# A nanobody against 7,8-dihydroneopterin aldolase

A glutamine on a helix, with an amide able to both donate and accept hydrogen bonds, sits beside a patch of greasy side chains on 7,8-dihydroneopterin aldolase from a Chloroflexota bacterium. This mixed surface was the site for a 113-residue nanobody. All structures and binding outcomes here came from a predictive model, and none was measured in an experiment.

Target sequence, possibly one domain of the protein: MNHSSDRIILNEMNFFAYHGVYPDEKKNGQNFIVDLELYTDLSTAGKSDNLKHTIDYSNVYEIIKQIMETSSKNLLESLCEEISKTLLESFKISSVRIKIKKPDIKLSGDEIGYAAIEIFRTKI

Starting nanobody: DVQLVESGGGLVQPGGSLRLSCAASESIEDFILAAWYRQGPGEQRELVAVIFAGGRTNYADSVKGRFTISRDNAKNMVYLLMSNLRPEDTAVYYCNRSSRGPWGQGTQVTVSS

Folding the sequences together gives this model.
């Protein structure tokens, strides 16, 4: 009926960067994996077959890359907030869901699968 | 392809200021982002500053607080105002709308006492 669950998905985007609170993270860096959902009505582009009626994935990727690789943050929460705000301001989208994981993290010296932060933000 | 031409580089003393300019061959109104990169002798090209279509900016940690990126859509120009320059800021500076190129000739900035 409505198209409120329509979304563009970019998953498993890998970036090497220096985010983190610990000195070895800031010095040595690590991989970060970003999953993204952009909520927007896809019906117009689906009917018209016109790139101008949708969002170019390569532009989305470039924004994420520039944020992930430009300056370091202490918290994944800060990365998620900056990426979501920039995407909401740059594209005609209603909401974003973003997940950023550290796949190589250790807690108390022990390796775990990953740690991640996921947020959902809506354009006001 | 849009051509981007850098200018405004030169020799400056430590602590000095310089404004770099980036002239685009086509309208920049539709650029999703514009950015300045730099490459020092024997180094990899690194991102210095970016401005996104919505006006948000981001800066490398090494230049934060000293450099300001801006854009003027009416003039098809992107600028980098550099203040409190240091010898380690010596590099060829490039502007681009993507991290992958193509790259112009750049403009040399040399910070030397």
């Amino acid at each position: 009926m409505n198209h409120s669950s329509d979304r563009i998905i970019l998953n498993e985007m890998n970036f090497f960067a220096y985010h983190g609170v610990y000195p070895d993270e800031k010095k040595n860096g690590q991989n970060f994996i970003v999953d993204l959902e952009l909520y927007t009505d896809l019906s117009t582009a689906g009917k018209s077959d016109n790139l101008k009626h949708t969002i170019d994935y390569s532009n989305v990727y470039e924004i994420i890359k520039q944020i992930m690789e430009t300056s370091s943050k202490n918290l994944l929460e800060s990365l998620c907030e900056e990426i979501s705000k920039t995407l909401l301001e740059s594209f005609k989208i209603s909401s974003v869901r973003i997940k950023i994981k550290k796949p190589d993290i250790k807690l108390s010296g022990d390796e775990i699968g990953y740690a991640a932060i996921e947020i959902f933000r809506t354009k006001i | 392809d849009v051509q981007l031409v850098e200018s405004g580089g030169g020799l400056v003393q430590p602590g000095g200021s310089l404004r770099l300019s980036c002239a685009a061959s086509e309208s920049i109104e539709d650029f999703i982002l514009a950015a300045w990169y730099r490459q020092g002798p024997g180094e990899q090209r690194e991102l210095v500053a970016v401005i996104f279509a919505g006006g948000r900016t981001n800066y490398a940690d090494s230049v934060k607080g000293r450099f300001t990126i801006s854009r003027d859509n009416a003039k098809n120009m992107v600028y980098l105002l550099m203040s409190n320059l240091r010898p380690e800021d010596t590099a060829v500076y490039y502007c681009n709308r993507s991290s992958r190129g193509p790259w112009g000739q750049g403009t040399q900035v040399t910070v030397s006492s």

Residues are numbered sequentially along each chain, not by an antibody scheme. The target's glutamine is Q66, and the greasy patch comprises I63, I67 and F91. Around them lie N59, E62, T70, E82, K85, T86, E89 and S90 in helices, and S71 and S72 in a loop.

In the starting model, the binder's CDR1 rested near target I63, its CDR2 stretched from I63 to E89, and its CDR3 reached E62. Framework residues Y37, L47 and D61 added contacts along the target from Q66 to S72. Every swap was made in the nanobody, and each mutant was compared with its parent, the best design up to that point.

## L33->Y

The predicted effect of L33->Y was strongly negative. The binder's L33, in CDR1, had rested against target E62 and I63. With tyrosine there, the model could not place the nanobody reliably, so no new contacts could be read. A long, rigid ring may have been too much for the space beside the helix. The starting design remained the parent.

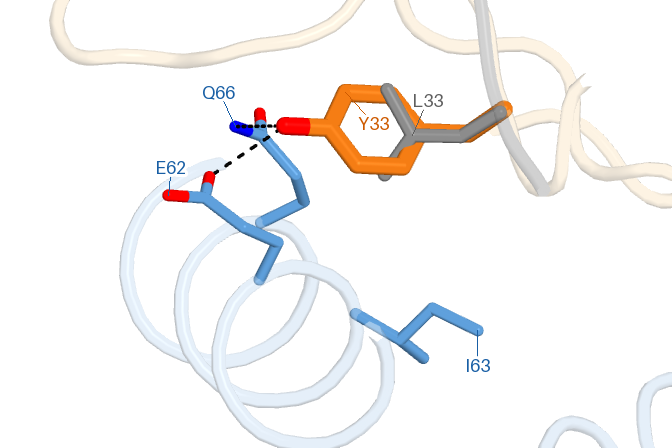
L33->Y beside target E62, I63 and Q66, with the old side chain in gray, the new one in orange and target residues in blue. The close-ups each come from a single predicted structure, whose polar contacts are dashed; the text counts only contacts that most of the models share.

## F52->R/G54->D/Y59->L

The CDR2 mutant F52->R/G54->D/Y59->L was far less likely to bind, by the model, and was dropped. Binder F52 had covered target I63, Q66, I67 and T86, whereas G54 only grazed E89 and S90, and Y59 only grazed T70 and S71.

No dependable complex emerged. Arginine would bring charge onto a largely nonpolar patch, and aspartate would put an acid near target E89. Either could be costly, but the three swaps were not separated.

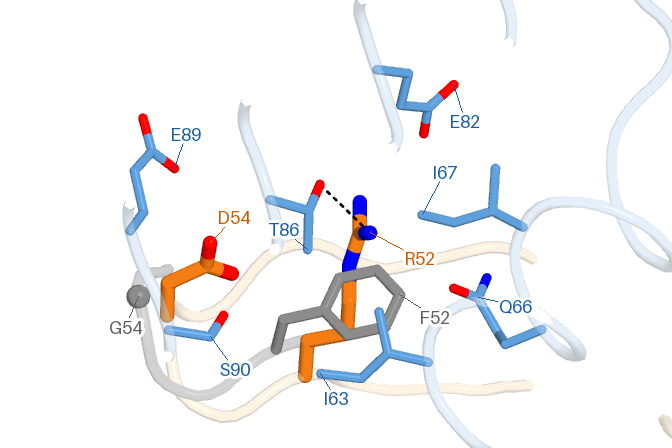
F52->R and G54->D with target I63, Q66, I67, T86, E89 and S90.

## R56->F

R56->F brought a large predicted loss and was not kept. The binder's R56, in CDR2, had lain along target K85, T86 and E89, with a hydrogen bond to T86 and a salt bridge to E89. The mutant's position on the target was uncertain. Phenylalanine can form neither bond, and this charged edge of the site probably suited a long, flexible, basic side chain better.

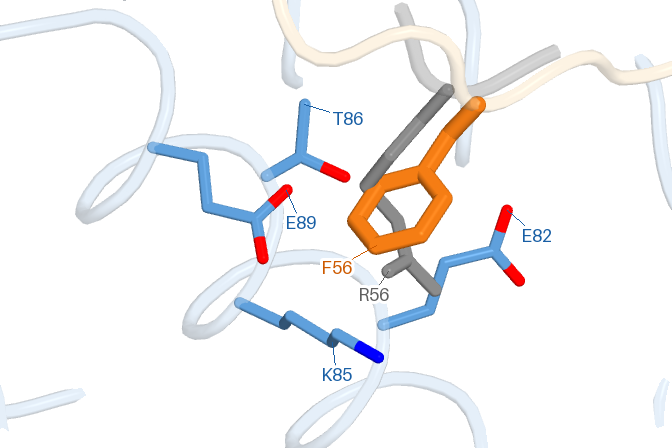
R56->F near target E82, K85, T86 and E89.

## L33->H

With L33->H, the nanobody was predicted to bind far better. Where leucine had touched target E62 and I63, histidine kept the I63 contact and added a hydrogen bond to Q66. The backbone of binder R97 also bonded to Q66, while binder I32 lost its contacts with N59 and F91, and R56 no longer lay against E89.

Histidine is smaller than tyrosine and, unlike leucine, offers polar atoms to an amide. That combination plausibly explained the gain. This mutant became the parent.

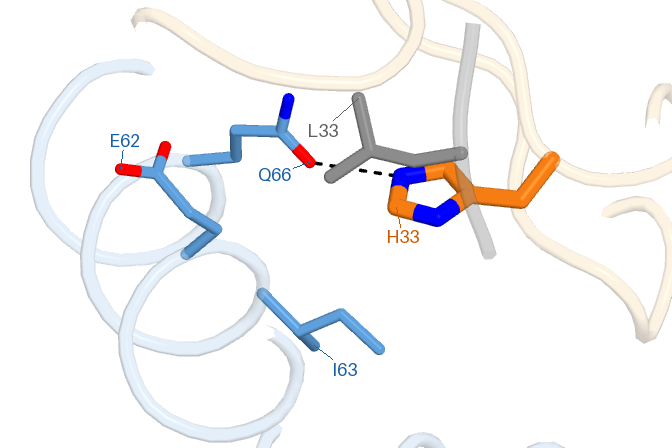
L33->H with target E62, I63 and Q66.

## I32->L/F52->Y/N58->L

I32->L/F52->Y/N58->L was predicted to be advantageous, and all three swaps were carried forward. In CDR1, binder I32 had been left without a steady contact, but L32 reached target N59, S90 and F91. In CDR2, Y52 kept phenylalanine's contacts with I63 and T86, gave up I67, and formed a hydrogen bond to Q66. Binder N58 had bonded to target T70 and E82, and L58 instead nestled against Q66, I67 and T70.

Elsewhere, binder H33 shifted from I63 to E62, R56 regained E89 and D61 touched S71, while Y37 and R97 lost their bonds to Q66. The new arrangement seemed to pair a polar partner for Q66 with nonpolar cover for I67, although no single swap could be credited.

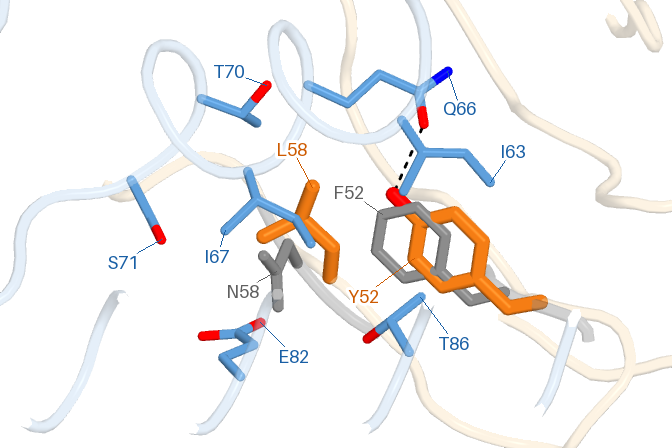
F52->Y and N58->L among target I63, Q66, I67, T70, E82 and T86.

## L32->G/L58->A/S99->N

The model rated L32->G/L58->A/S99->N as severely damaging, so the parent stood. Binder L32 had contacted target N59, S90 and F91, and L58 had covered Q66, I67 and T70. In CDR3, S99 had bonded to target E62 through both backbone and side chain.

The mutant had no trustworthy placement. Glycine and alanine removed most of two nonpolar side chains, and asparagine may have been too long to reproduce serine's geometry. Any of these could have contributed.

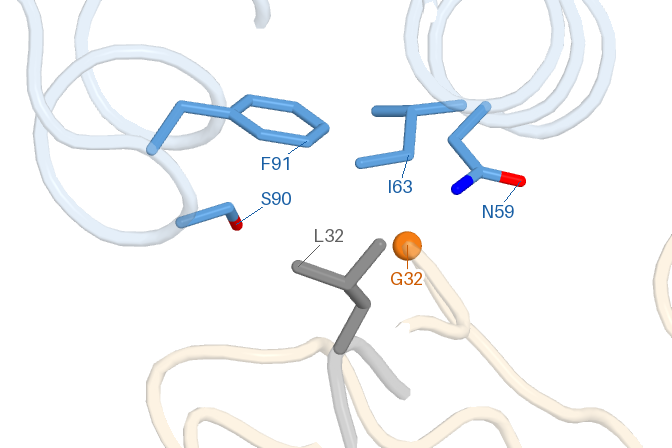
L32->G near target N59, I63, S90 and F91.

## L32->I/Y52->F/R56->H

L32->I/Y52->F/R56->H was predicted to bind much worse and was discarded. Binder I32 touched target I63 and F91 in place of leucine's N59, S90 and F91. F52 still met I63 and T86 but had no hydroxyl for Q66. H56 bonded to E82 and touched T86, without arginine's reach to K85 and E89.

Binder H33 also lost its bond to Q66, and D61 its contact with S71. Target Q66 had thus lost two hydrogen-bond partners, a plausible cause of the decline, though the shorter residue at 56 was another.

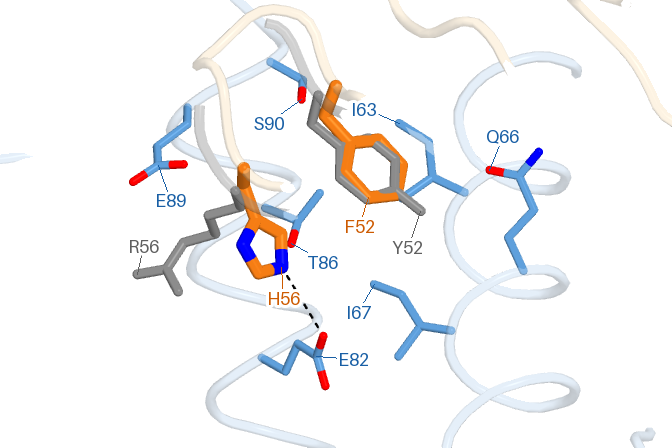
Y52->F and R56->H with target I63, Q66, E82, T86 and E89.

## H33->L/R56->H/L58->N

For H33->L/R56->H/L58->N, the predicted effect was sharply negative, and the parent was retained. Binder H33 had bonded to target Q66 and touched E62, R56 had spanned K85, T86 and E89, and L58 had covered Q66, I67 and T70.

The model settled on no clear arrangement. Both L33 and N58 had been present in the starting complex, so neither was impossible in itself. Restoring them while shortening residue 56 presumably weakened too many contacts at once.

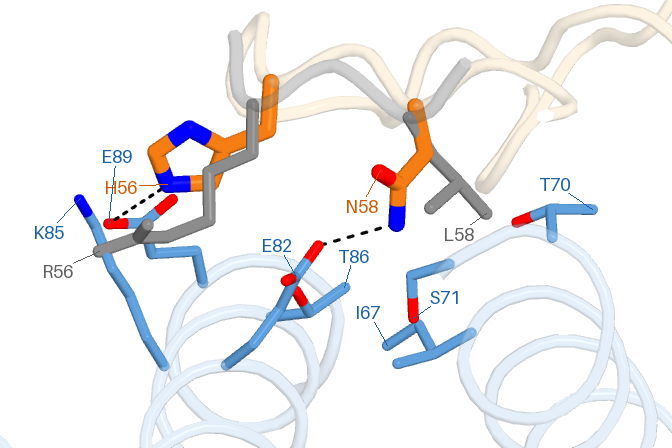
R56->H and L58->N near target I67, T70, E82, K85, T86 and E89.

## R100->Y

R100->Y gave a predicted loss and was left behind. The binder's R100, in CDR3, had only brushed target S58, N59 and E62, and tyrosine brushed E62 alone. Such faint contacts did not explain the result well, although removing a positive charge near E62 may have mattered.

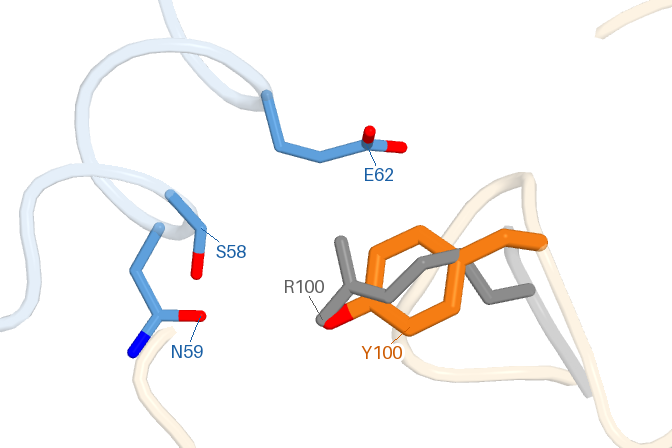
R100->Y near target S58, N59 and E62.

## H33->S/Y52->M/S98->V

By the model, H33->S/Y52->M/S98->V was much less likely to bind, and it was rejected. Binder H33 and Y52 had each bonded to target Q66, with Y52 also resting on I63 and T86. S98, in CDR3, had scarcely met E62.

The prediction gave no firm complex. Serine was probably too short to replace histidine, and methionine lacks tyrosine's hydroxyl, so both bonds to Q66 were at risk. Valine's share was unknown.

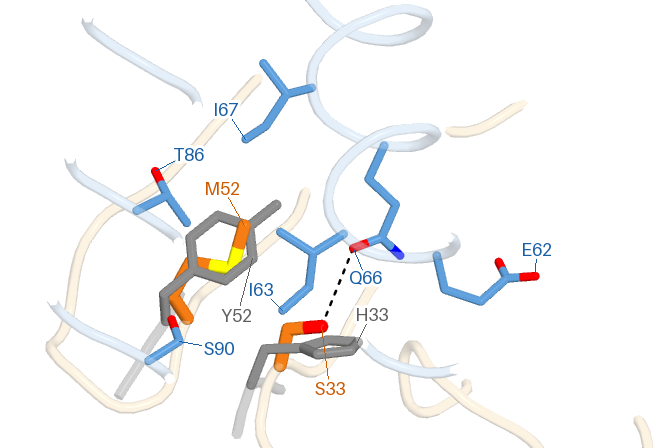
Y52->M and H33->S around target E62, I63, Q66, I67 and T86.

## Y59->T

Y59->T was predicted to be tolerated, with essentially no change, and the parent kept its tyrosine. Both side chains at this CDR2 position made only glancing contact with target T70 and S71. Losing a whole ring at no evident cost suggested that it contributed little to the interface.

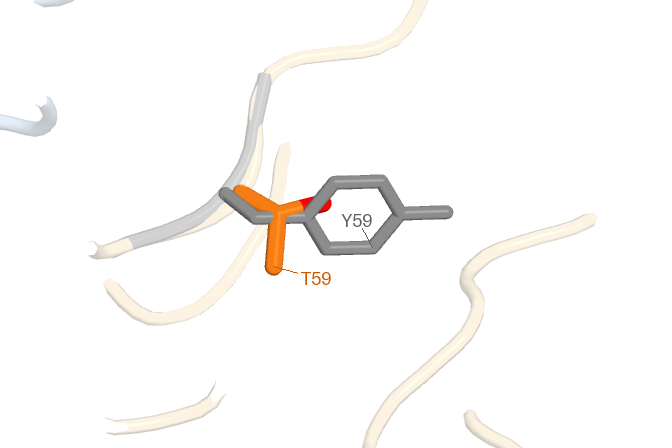
Y59->T, with no target residue close enough to be drawn.

## H33->R

A large predicted loss followed H33->R, and histidine stayed. Binder H33 had touched target E62 and Q66 and bonded to the latter. Arginine formed a salt bridge with E62 but left Q66.

A salt bridge can look like an upgrade, yet an exposed one competes with water and may be worth little. Position 33 appeared to be better served by a shorter side chain that could meet Q66.

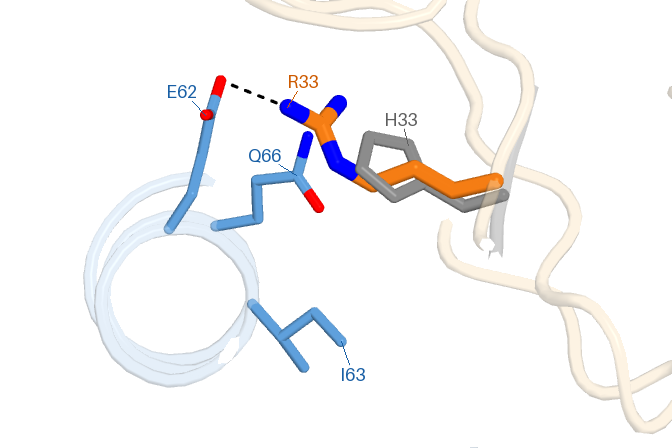
H33->R with target E62, I63 and Q66.

## G54->S/L58->D/S98->Y

G54->S/L58->D/S98->Y was predicted to be highly damaging and went no further. Binder G54 and S98 had been at the fringe, near target E89 and E62 respectively, while L58 had sat firmly against Q66, I67 and T70.

The mutant could not be docked with any certainty. Aspartate was the natural suspect, since it would put a negative charge against target I67 and near E82, but the other swaps were not ruled out.

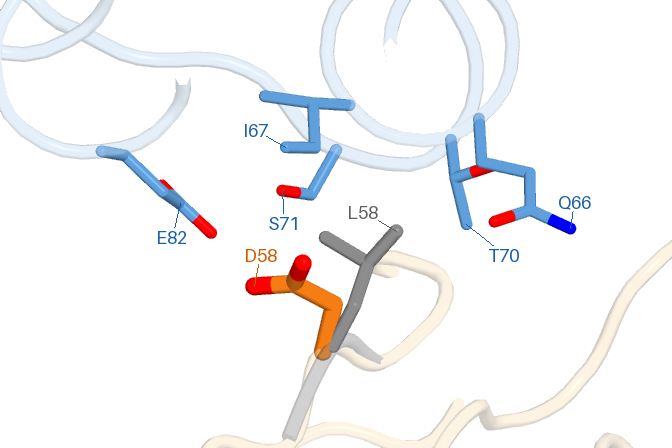
L58->D, with the mutant laid onto the parent's pose, near target Q66, I67, T70, S71 and E82.

## H33->L/L58->N/R100->S

The mutant H33->L/L58->N/R100->S was predicted to bind far worse, leaving the parent in place. It removed binder H33's capacity to bond to target Q66, L58's nonpolar cover over I67, and R100's charge near E62. Its binding mode was unresolved. This was the second large loss involving L33 and N58 together, now with R56 intact, which cast suspicion on that pair without isolating it.

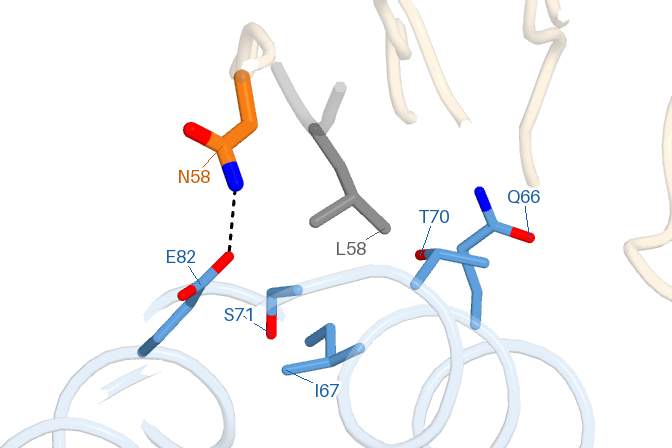
L58->N near target Q66, I67, T70, S71 and E82.

## L58->Q

On its own, L58->Q had a strongly negative predicted effect and was not adopted. Binder L58's contacts with target Q66, I67 and T70 gave way to an ill-defined complex. Glutamine is not much larger than leucine but ends in a polar amide, so the result suggested that this position preferred a nonpolar surface.

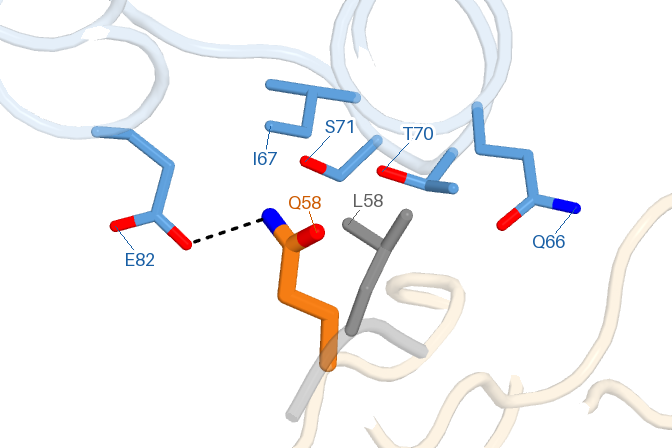
L58->Q beside target Q66, I67, T70, S71 and E82.

## H33->Q/A34->V/A53->R

H33->Q/A34->V/A53->R produced a predicted gain and became the parent. Binder Q33 preserved the hydrogen bond to target Q66 while giving up histidine's other contacts with E62 and Q66. Neither alanine nor valine at CDR1 position 34 touched the target steadily. In CDR2, A53 had made no steady contact, but R53 reached the backbone of target S90.

That added hydrogen bond was an attractive explanation, since arginine is a long-reaching donor. However, Q33's geometry or an indirect effect of V34 could also have helped.

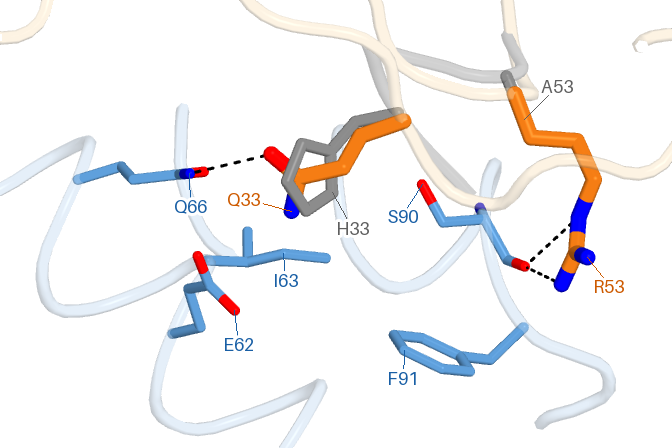
H33->Q and A53->R with target E62, I63, Q66, S90 and F91.

## L32->I

The predicted effect of L32->I was neutral, and leucine was retained. Binder L32 had touched target N59, I63 and F91, whereas isoleucine touched S90 and F91. Binder R53 gained a contact with S90, and D61 lost its bond to the S72 backbone.

Either branched hydrocarbon apparently served beside F91. This also hinted that the earlier loss with L32->I/Y52->F/R56->H came mainly from the other two swaps, although the parent had since changed.

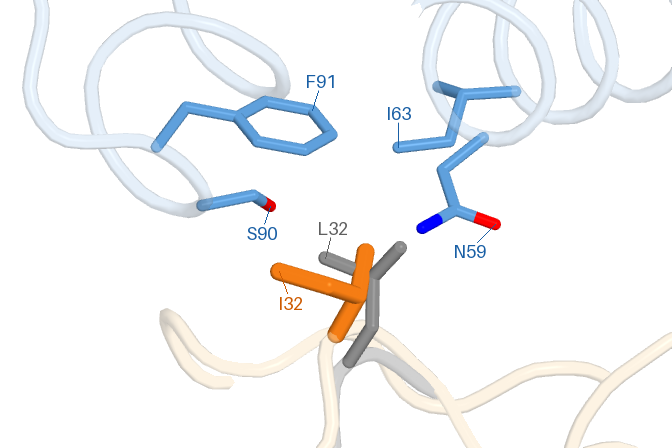
L32->I near target N59, I63, S90 and F91.

## L58->S

With L58->S, the nanobody was far less likely to bind, by the model, and the swap was declined. Serine exchanged leucine's contacts with target Q66, I67 and T70 for hydrogen bonds to T70 and S71. The backbone of binder Y59 also bonded to S71, and R56 gained a salt bridge to E89 while losing its bond to T86. Binder D61 lost its contact with S71.

The new polar bonds did not compensate. As with glutamine, the likely cost was the loss of nonpolar cover over target I67.

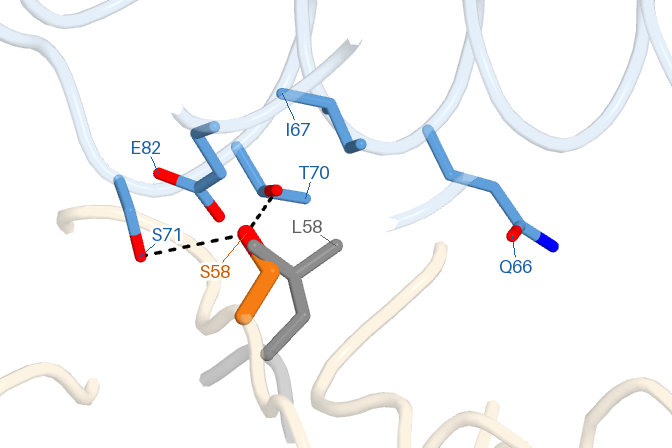
L58->S with target Q66, I67, T70, S71 and E82.

## The final design

The best design carried I32->L/L33->Q/A34->V/F52->Y/A53->R/N58->L relative to the start. It was predicted to bind far better than the starting nanobody, and its interface was modelled with confidence.

Final sequence: DVQLVESGGGLVQPGGSLRLSCAASESIEDFLQVAWYRQGPGEQRELVAVIYRGGRTLYADSVKGRFTISRDNAKNMVYLLMSNLRPEDTAVYYCNRSSRGPWGQGTQVTVSS

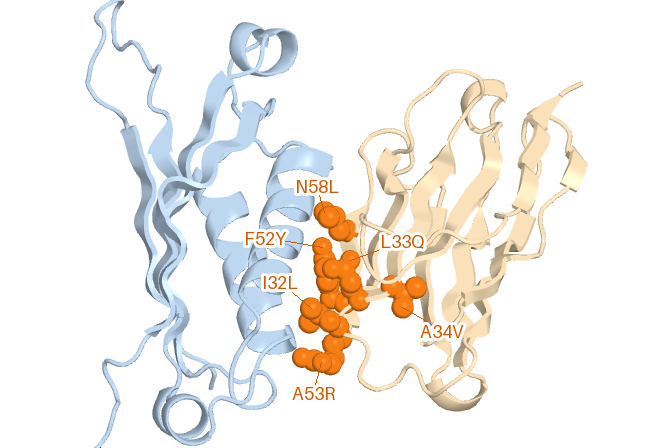
The final complex, with the target in pale blue, the binder in pale orange and side chains that differ from the start as orange spheres.

## What this target wants from a binder

The predictions favored polar partners for target Q66 surrounded by nonpolar contacts. At binder position 33, this meant a medium-sized hydrogen-bonding side chain, histidine or glutamine. At 52, the favored design used tyrosine, which could rest on I63 and T86 while bonding to Q66. Position 58 favored leucine over target I67, and position 32 accepted leucine or isoleucine beside F91.

At the rim, the predictions favored arginine at binder 56, along target K85, T86 and E89, and arginine over tyrosine at 100. Binder R53 bonded to the S90 backbone, S99 to E62 and D61 to the S72 backbone, while L47 touched Q66 and T70, but none of these was tested alone.

The swaps to avoid, by the model, were tyrosine or arginine at binder 33, phenylalanine at 56, and polar replacements for L58. Extra salt bridges and hydrogen bonds did not make up for leaving target Q66 with fewer partners or I67 uncovered.